Engineer: The target is a NERD domain-containing protein from Actinomycetes, possibly just one domain of it: MGVRDRPDGKRSANGKSYDPERLFLPPDDDLAPNRPGETLRARLDASGAGRFGLAVARLLGRRPVEDVWRRALAAEQCVGAALEELTGGGWEVVHSVVLPGDAVIPHLLIGPGGVFGIAALPGRRARVHVGETLVRLSRERQPWPHVRQVRHDSARASLVLSRGCGFLVQVRPVLVFVGAESVEVAPALEDVRVLRDTEVAGLGATAGELHPQRADRVHTVARNRRVWLWA

The starting binder is a nanobody, numbered sequentially along its chain: QVQLVESGGGLVRPGGSLRLSCAASGSSFSLEDAGWYRQAPGKQRELVARIFSDDLRLYADSVKGRFTISRDNAKNAVYLQMNSLKPEDTAVYYCNALIETEDFDEYWGQGTQVTVSS

Backbone model:
């Protein structure tokens, strides 16, 4: 990025575009360098059950909550890596977008096919049923509200990005199951896309939703941490 | 419990107009951040208009200049005025709001059918 070196803020004629409304984004406010799972890793590190606490819990025969988080982290990293392979074809990804109230959008994928809010879940080699609001795995007693959560976080993202961009941005919710035996989706679930990890690359074949200039604008707004403080 | 109720759909000829209404019930708070989505058969649900708490109003390109979103705080309602309707506007229209209750919940109406046909 070229820096202004004239008193009126205009750039040189060196062929670099100038836009007096384009703002410098300080490194602490730029989410673009975020890695897959960055927030989840930070939360795991701060859990109070670090390496010593985890070892003590295992000696006492307890199943630490950190094992659950480690599986979630691995799933998030798997999907994040697949999404990064889509970049450079008009697609961009922003990882670990933190919202007020401790919510996190693990991945925002932005490109010709639109904007996707993507959550990755460990499938645990289970048969997975995705209902209208709940996810049930064949070997677990309790269902999980992952459908409700991804739907809600995507709606919040749609509000934030629309305001920041000055045009409507629809963030489409996506759930990705990593390592599931099977995934069945209730027929009534039409607003949340459900994928296996092997199907993530298919998002890159979608198009016709965002002009490149608008996709660039969405990405610029989405990578600014301060934009999300208003969610 | 908050419930969103849409009304105003129907059958109209191309070039005609309809006004959709969305009202919230069962709460003491107002509809501040609300929007209209639509879904045609075989297509994904799409956001067509949204009104924000500071009265910023945004529209999908396909409806700009033809649709107007508005709010009436006294009636706790949001409206979508649809003019110059085209056959491609045929869809089920849904009201959506993000309402700050105890849980920051998103609410949807059950939808109202709009059919534009000669």
């Amino acid at each position: 990025m070229g820096v202004r070196d004239r008193p009126d803020g205009k750039r040189s004629a060196n062929g670099k575009s100038y836009d007096p409304e384009r703002l410098f984004l300080p490194p602490d406010d730029d989410l673009a360098p975020n890695r897959p799972g960055e927030t989840l890793r930070a939360r795991l590190d701060a859990s109070g059950a670090g390496r010593f606490g985890l070892a003590v819990a295992r000696l006492l025969g307890r199943r630490p909550v950190e094992d659950v988080w480690r599986r979630a982290l691995a799933a998030e990293q798997c999907v994040g890596a697949a999404l990064e392979e889509l970049t450079g074809g008009g697609w961009e990804v922003v990882h670990s977008v933190v919202l007020p109230g401790d919510a996190v959008i693990p991945h925002l994928l932005i490109g010709p096919g639109g904007v996707f809010g993507i959550a990755a879940l460990p499938g645990r080699r289970a048969r997975v049923h995705v209902g209208e609001t709940l996810v049930r795995l064949s070997r677990e007693r309790q269902p999980w509200p992952h459908v409700r959560q991804v739907r809600h976080d995507s709606a919040r993202a749609s509000l934030v990005l629309s305001r920041g961009c000055g045009f409507l941005v629809q963030v489409r919710p996506v759930l990705v199951f990593v390592g599931a035996e099977s995934v069945e989706v209730a027929p009534a679930l039409e607003d949340v896309r459900v994928l296996r990890d092997t199907e993530v690359a298919g998002l890159g074949a979608t198009a016709g939703e965002l002009h490149p200039q608008r996709a660039d604008r969405v990405h610029t707004v989405a990578r600014n941490r301060r934009v999300w403080l208003w969610a | 419990q908050v419930q969103l109720v849409e009304s105003g759909g129907g059958l109209v000829r191309p070039g005609g107009s309809l006004r959709l209404s969305c009202a919230a019930s069962g709460s003491s708070f107002s509809l501040e951040d609300a929007g209209w989505y639509r879904q045609a058969p075989g297509k994904q649900r799409e956001l067509v208009a949204r009104i924000f708490s500071d009265d910023l109003r945004l529209y999908a390109d396909s409806v700009k200049g033809r649709f107007t979103i508005s709010r009436d705080n006294a009636k706790n309602a949001v409206y979508l005025q649809m003019n110059s309707l085209k056959p491609e506007d045929t869809a089920v229209y849904y009201c959506n709001a993000l309402i700050e209750t105890e849980d920051f919940d998103e609410y949807w109406g059950q939808g109202t059918q709009v059919t534009v046909s000669s």

How does it sit?

Analyst: The structures and binding changes here all come from a computational model judging predicted interfaces, not from measurement. The nanobody's CDR loops lie against a target helix bearing His152, Ala155, Leu159, Ser162 and Arg163. Its framework residues Arg45 and Leu47 make backbone hydrogen bonds to the adjoining stretch at target Gln170 and Arg172, and its Asp61 pairs with target Arg214.

Engineer: What happens with Leu58 to Phe, Tyr59 to Phe and Leu98 to Tyr together?

Analyst: In CDR2, Leu58 rests against target Ser162, Gly166, Phe167 and Leu168, while Tyr59 grazes Leu168. Leu98, in CDR3, contacts target Leu159. The design is expected to be a much weaker binder, with no reliable pose. Rings may not fit where the leucines sit, but no single edit can be blamed.

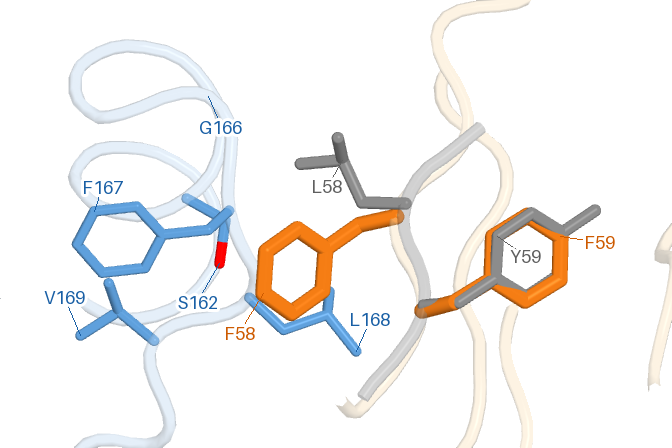
Leu58 to Phe and Tyr59 to Phe are overlaid on the earlier pose near target Ser162, Phe167 and Leu168, with old side chains gray, new ones orange and target residues blue. The close-ups each come from a single predicted structure, whose polar contacts are dashed; the discussion ignores those that don't recur across predictions.

Engineer: And Phe52 to Arg?

Analyst: Phe52, in CDR2, lies against target Leu159 and Arg163. Much weaker binding is expected, and the model finds no convincing placement. The edit probably sacrifices hydrophobic packing while bringing a positive charge close to Arg163.

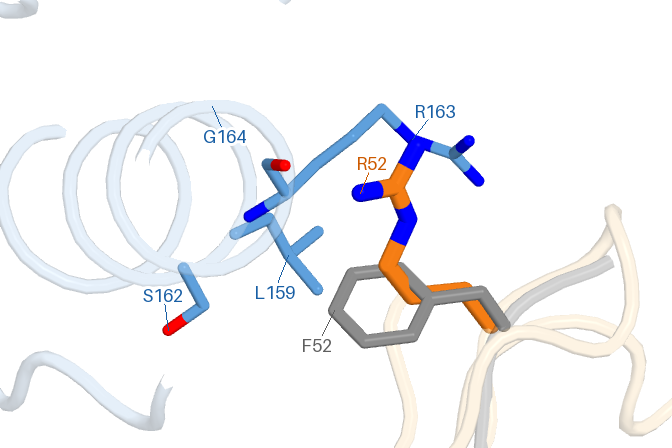
Phe52 to Arg is overlaid on the earlier pose beside target Leu159 and Arg163.

Engineer: What about Phe52 to Trp, with Tyr59 to Gly and Phe104 to Ala?

Analyst: Besides the CDR2 contacts just described, this involves Phe104 in CDR3, which touches target His152 and makes a backbone hydrogen bond with it. The expectation is a far weaker binder with an uncertain pose. Trp could crowd the helix, Gly loosen the backbone, or Ala give up packing; these effects cannot be separated.

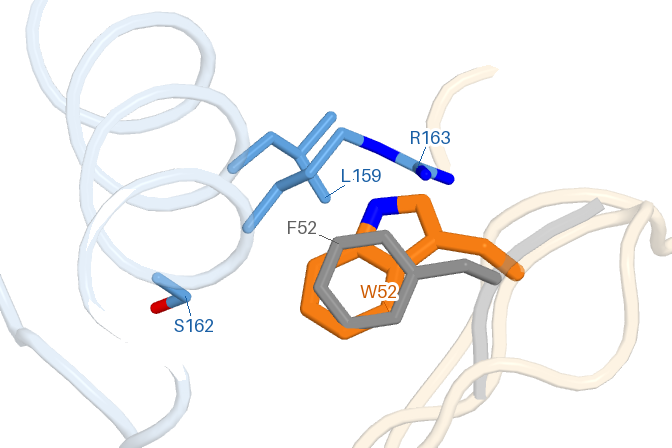
Phe52 to Trp is overlaid on the earlier pose near target Leu159, Ser162 and Arg163.

Engineer: How do Phe104 to Tyr, Asp105 to Tyr and Glu106 to Ile fare?

Analyst: In this CDR3 stretch, Phe104 contacts target His152, Asp105 only brushes it, and Glu106 sits against target Ala155. This design is expected to be a stronger binder and becomes the reference, carrying all three edits forward.

Tyr104 now meets target Pro100, Arg156 and Ala231, Tyr105 takes up His152, and Ile106 nestles against His152, Ala155 and Arg156. In the framework, Gln39 gains a hydrogen bond to the backbone of target Glu190, and Arg45 a salt bridge with target Asp191. Uncharged side chains plausibly cover this helix face better than acids do, though the credit belongs to the set.

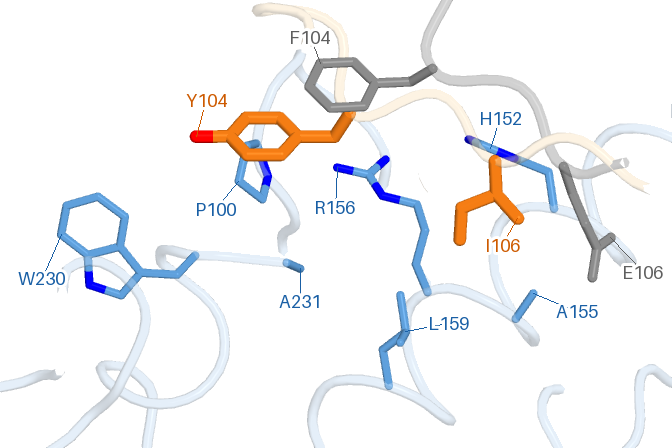
Phe104 to Tyr and Glu106 to Ile are shown with target Pro100, His152, Ala155, Arg156 and Ala231.

Engineer: From there, Ile106 to Val?

Analyst: Ile106 spans target His152, Ala155 and Arg156. The design is expected to bind about equally well, so the reference keeps Ile. Val loses Arg156 but retains the other two and adds a backbone hydrogen bond with His152. A compact, branched side chain seems sufficient.

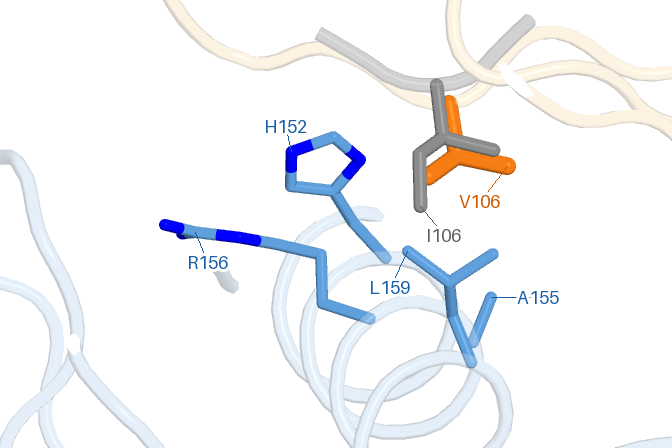
Ile106 to Val is shown beside target His152, Ala155 and Arg156.

Engineer: And Ile106 to Phe?

Analyst: That puts a ring at the same helix contact. A weaker binder is expected. Phe keeps target His152 and Ala155 and reaches Leu159 instead of Arg156, while the framework's links to target Glu190 and Asp191 disappear. Its bulk may nudge the nanobody enough to break those distant contacts.

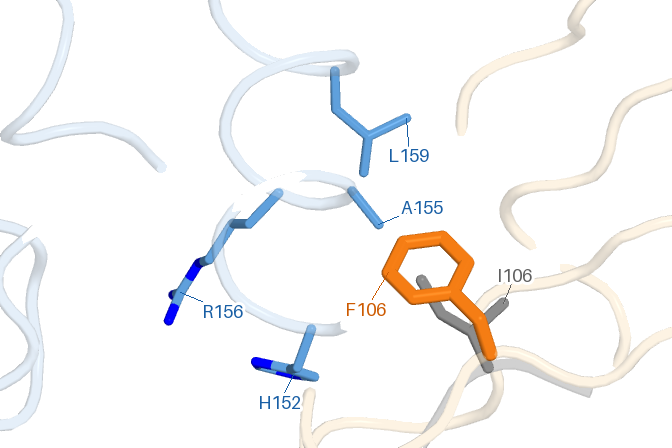
Ile106 to Phe is shown near target His152, Ala155, Arg156 and Leu159, with the old binder overlaid on the new pose.

Engineer: Suppose Ile106 to Phe comes with Asn96 to Ser and Tyr104 to Trp?

Analyst: Alongside Ile106 in CDR3, Asn96 skims target Ala155, and Tyr104 contacts target Pro100, Arg156 and Ala231. This combination is expected to bind far more weakly than the reference. The pose shifts: Ser96 has no lasting contact, Trp104 loses Pro100, and Phe106 holds only Ala155. Binder Asp33, Gln39 and Gln44 also lose contacts. Two enlarged side chains may be hard to seat together, though Ser96 could contribute.

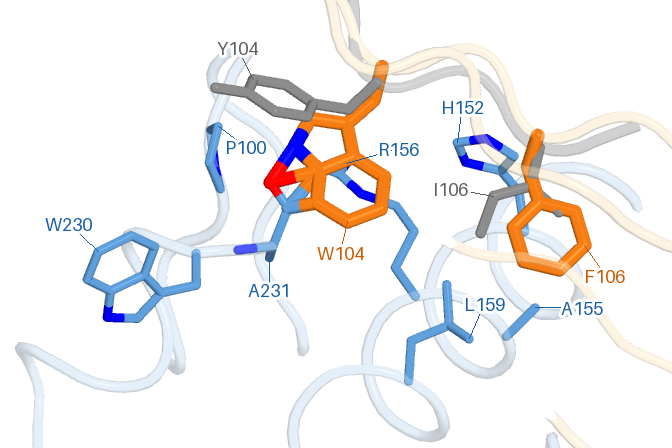
Ile106 to Phe and Tyr104 to Trp are shown with target Pro100, Ala155, Arg156 and Ala231.

Engineer: What of Ser53 to Tyr, Tyr105 to Leu and Ile106 to Trp?

Analyst: Ser53, in CDR2, has no persistent target contact, while Tyr105 and Ile106 both lean on the helix at target His152. The design is expected to be a weaker binder. Tyr53 packs against and hydrogen bonds to target Arg163, but Leu105 disengages, and Trp106 trades target Ala155 for Leu159. The links to target Glu190 and Asp191 vanish, as with Phe106 alone, so bulk at 106 is a suspect.

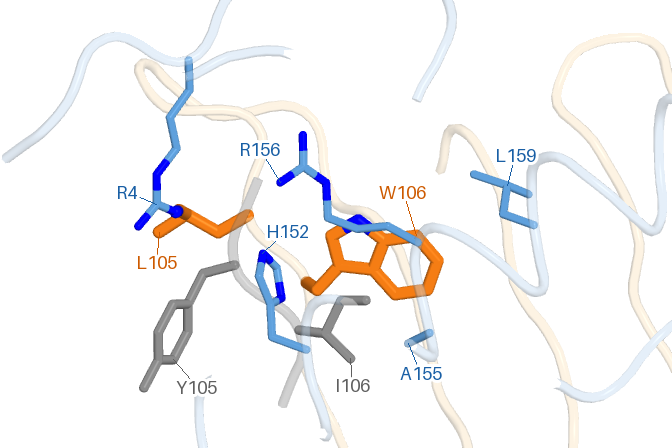
Ile106 to Trp and Tyr105 to Leu are shown near target His152, Ala155, Arg156 and Leu159.

Engineer: How about Glu32 to Tyr?

Analyst: Glu32, in CDR1, makes no consistent contact with the target. A much weaker binder is expected, and no dependable pose emerges. The contacts don't explain this; loop shape or the lost negative charge might matter.

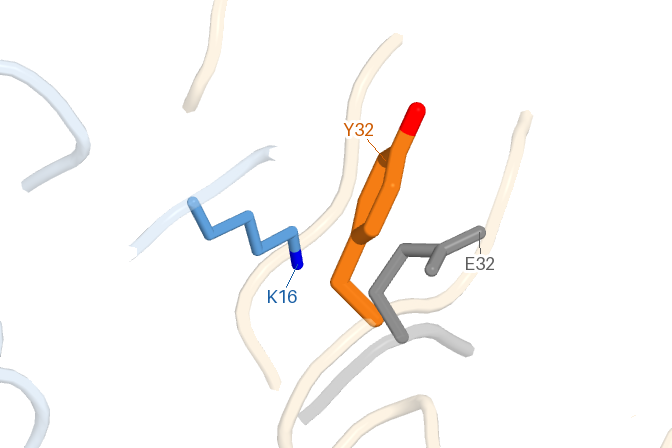
Glu32 to Tyr is overlaid on the earlier pose with target Lys16.

Engineer: And its neighbour, Leu31 to Ile?

Analyst: Leu31 also lacks a regular target contact. The design is expected to be a stronger binder and is now the reference. Ile31 stays clear of the target too, while binder Asp61 loses its salt bridge with target Arg214, and Ile106 its packing against target His152. Nothing in those contacts accounts for the gain, which may be indirect.

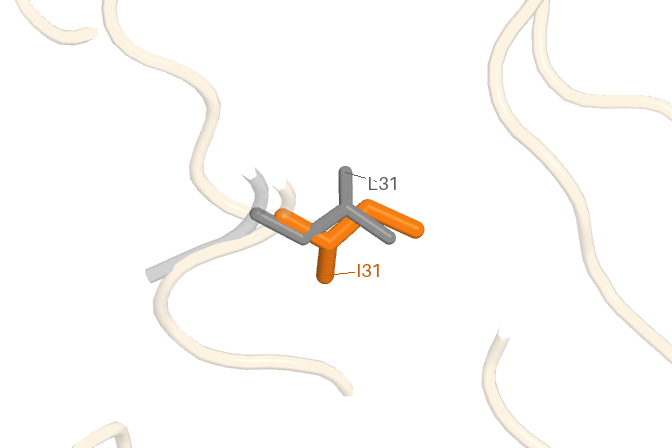
Leu31 to Ile is shown, with no target residue close enough to draw.

Engineer: What does Asp54 to Tyr do?

Analyst: Asp54, in CDR2, forms a salt bridge with target Arg163. Binding is expected to be much weaker, with no trustworthy pose. Tyr cannot supply the negative charge, which suggests that this pairing helps anchor the loop.

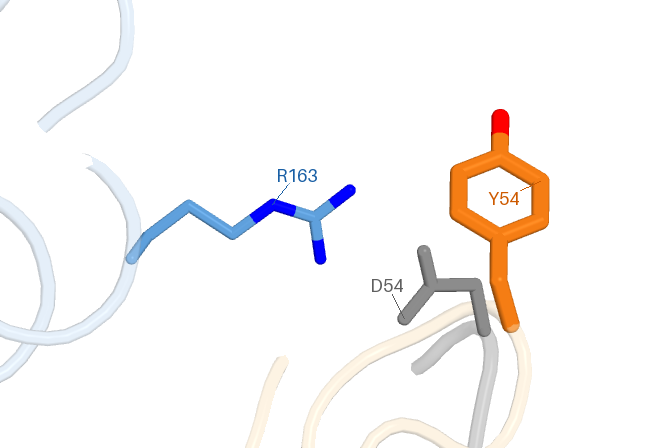
Asp54 to Tyr is overlaid on the earlier pose beside target Arg163.

Engineer: Take Leu56 to Gln, Leu98 to Arg and Tyr105 to Thr.

Analyst: Leu56, in CDR2, lightly touches target Arg163, Leu98 contacts target Leu159, and Tyr105 covers target His152. The result is expected to be a far weaker binder. It adopts a different pose, where Arg98 hydrogen bonds to the backbone of target Arg163 and Gly164 but approaches the like charge of target Arg217. Gln56 merely grazes target Leu168, and Thr105 target Ser17. Together, the polar replacements probably remove packing that holds the original arrangement.

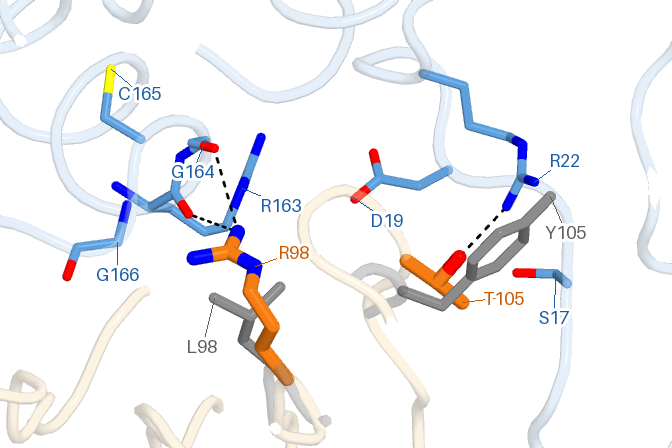
Leu98 to Arg and Tyr105 to Thr are shown near target Ser17, Arg163 and Gly164, with the old binder overlaid on the new pose.

Engineer: And Asp33 to Val?

Analyst: Asp33, in CDR1, sits against target Leu159. Here a weaker binder is expected. Val keeps that contact, binder Arg50 gains hydrogen bonds to target Ser158 and Ser162, and the Asp61 salt bridge returns. However, Phe52 comes off Leu159, and that packing may be worth more than the added polar bonds.

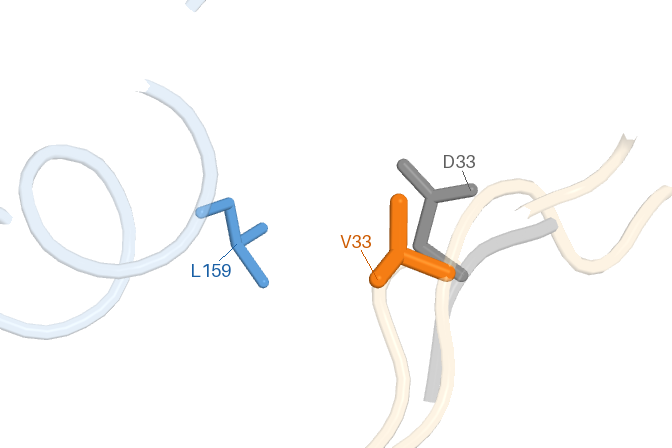
Asp33 to Val is shown beside target Leu159.

Engineer: What about Arg50 to Thr?

Analyst: Arg50, in CDR2, also presses on target Leu159. This design is expected to be a stronger binder and becomes the reference. Thr only brushes target Leu159 and Leu168, but binder Leu56 now packs against target Arg163, Asp61 regains target Arg214, and Ile106 regains target His152. Removing a long, positive side chain may let the nanobody settle against this arginine-rich surface.

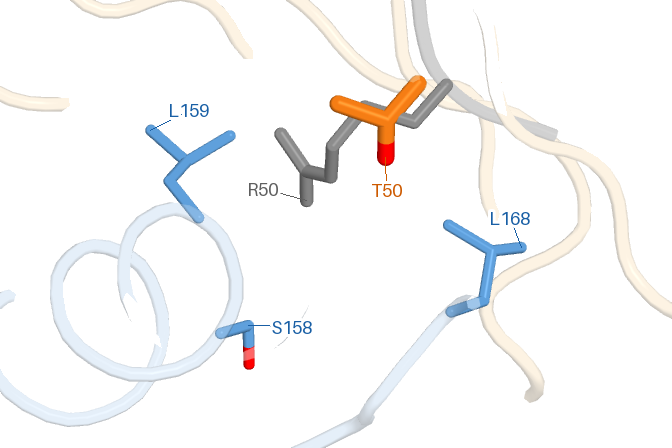
Arg50 to Thr is shown with target Ser158, Leu159 and Leu168.

Engineer: Which design is best overall?

Analyst: That one, combining Leu31 to Ile, Arg50 to Thr, Phe104 to Tyr, Asp105 to Tyr and Glu106 to Ile. It is expected to be a much stronger binder than the start, with a confidently predicted interface. Its sequence is: QVQLVESGGGLVRPGGSLRLSCAASGSSFSIEDAGWYRQAPGKQRELVATIFSDDLRLYADSVKGRFTISRDNAKNAVYLQMNSLKPEDTAVYYCNALIETEDYYIYWGQGTQVTVSS

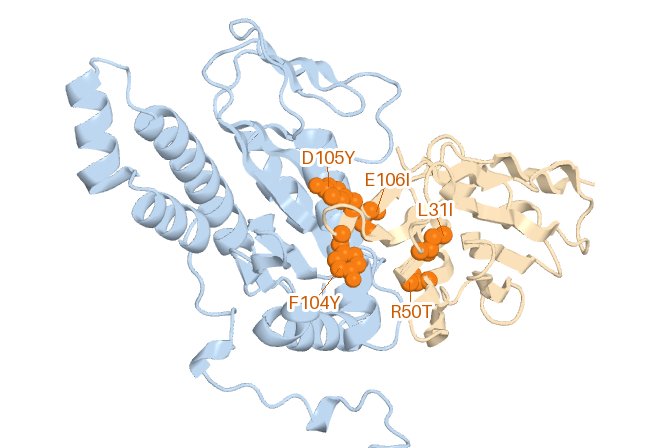
The whole final complex shows the target in pale blue, the binder in pale orange and side chains that differ from the start as orange spheres.

Engineer: So what does this target want from a binder?

Analyst: The predictions favor hydrophobic packing along the target helix, with a few well-placed charges. In CDR2, that means Phe52 over target Leu159 and Arg163, acidic Asp54 paired with Arg163, Leu58 against the loop around target Phe167, and a small, neutral residue at 50. In CDR3, they favor Ile or Val at 106 against target His152 and Ala155, with Tyr105 alongside, although that tyrosine's contribution is never isolated.

The framework carries the rest: Gln44, Arg45 and Leu47 along target Leu168 to Arg172, Gln39 and Arg45 at target Glu190 and Asp191, and Asp61 at target Arg214. In CDR1, Ile31, Glu32 and Asp33 are preferred, for less clear reasons. The predictions argue against arginine at 50 or 52, large rings at 106, giving up the acid at 54, and new contacts that come at the cost of existing packing.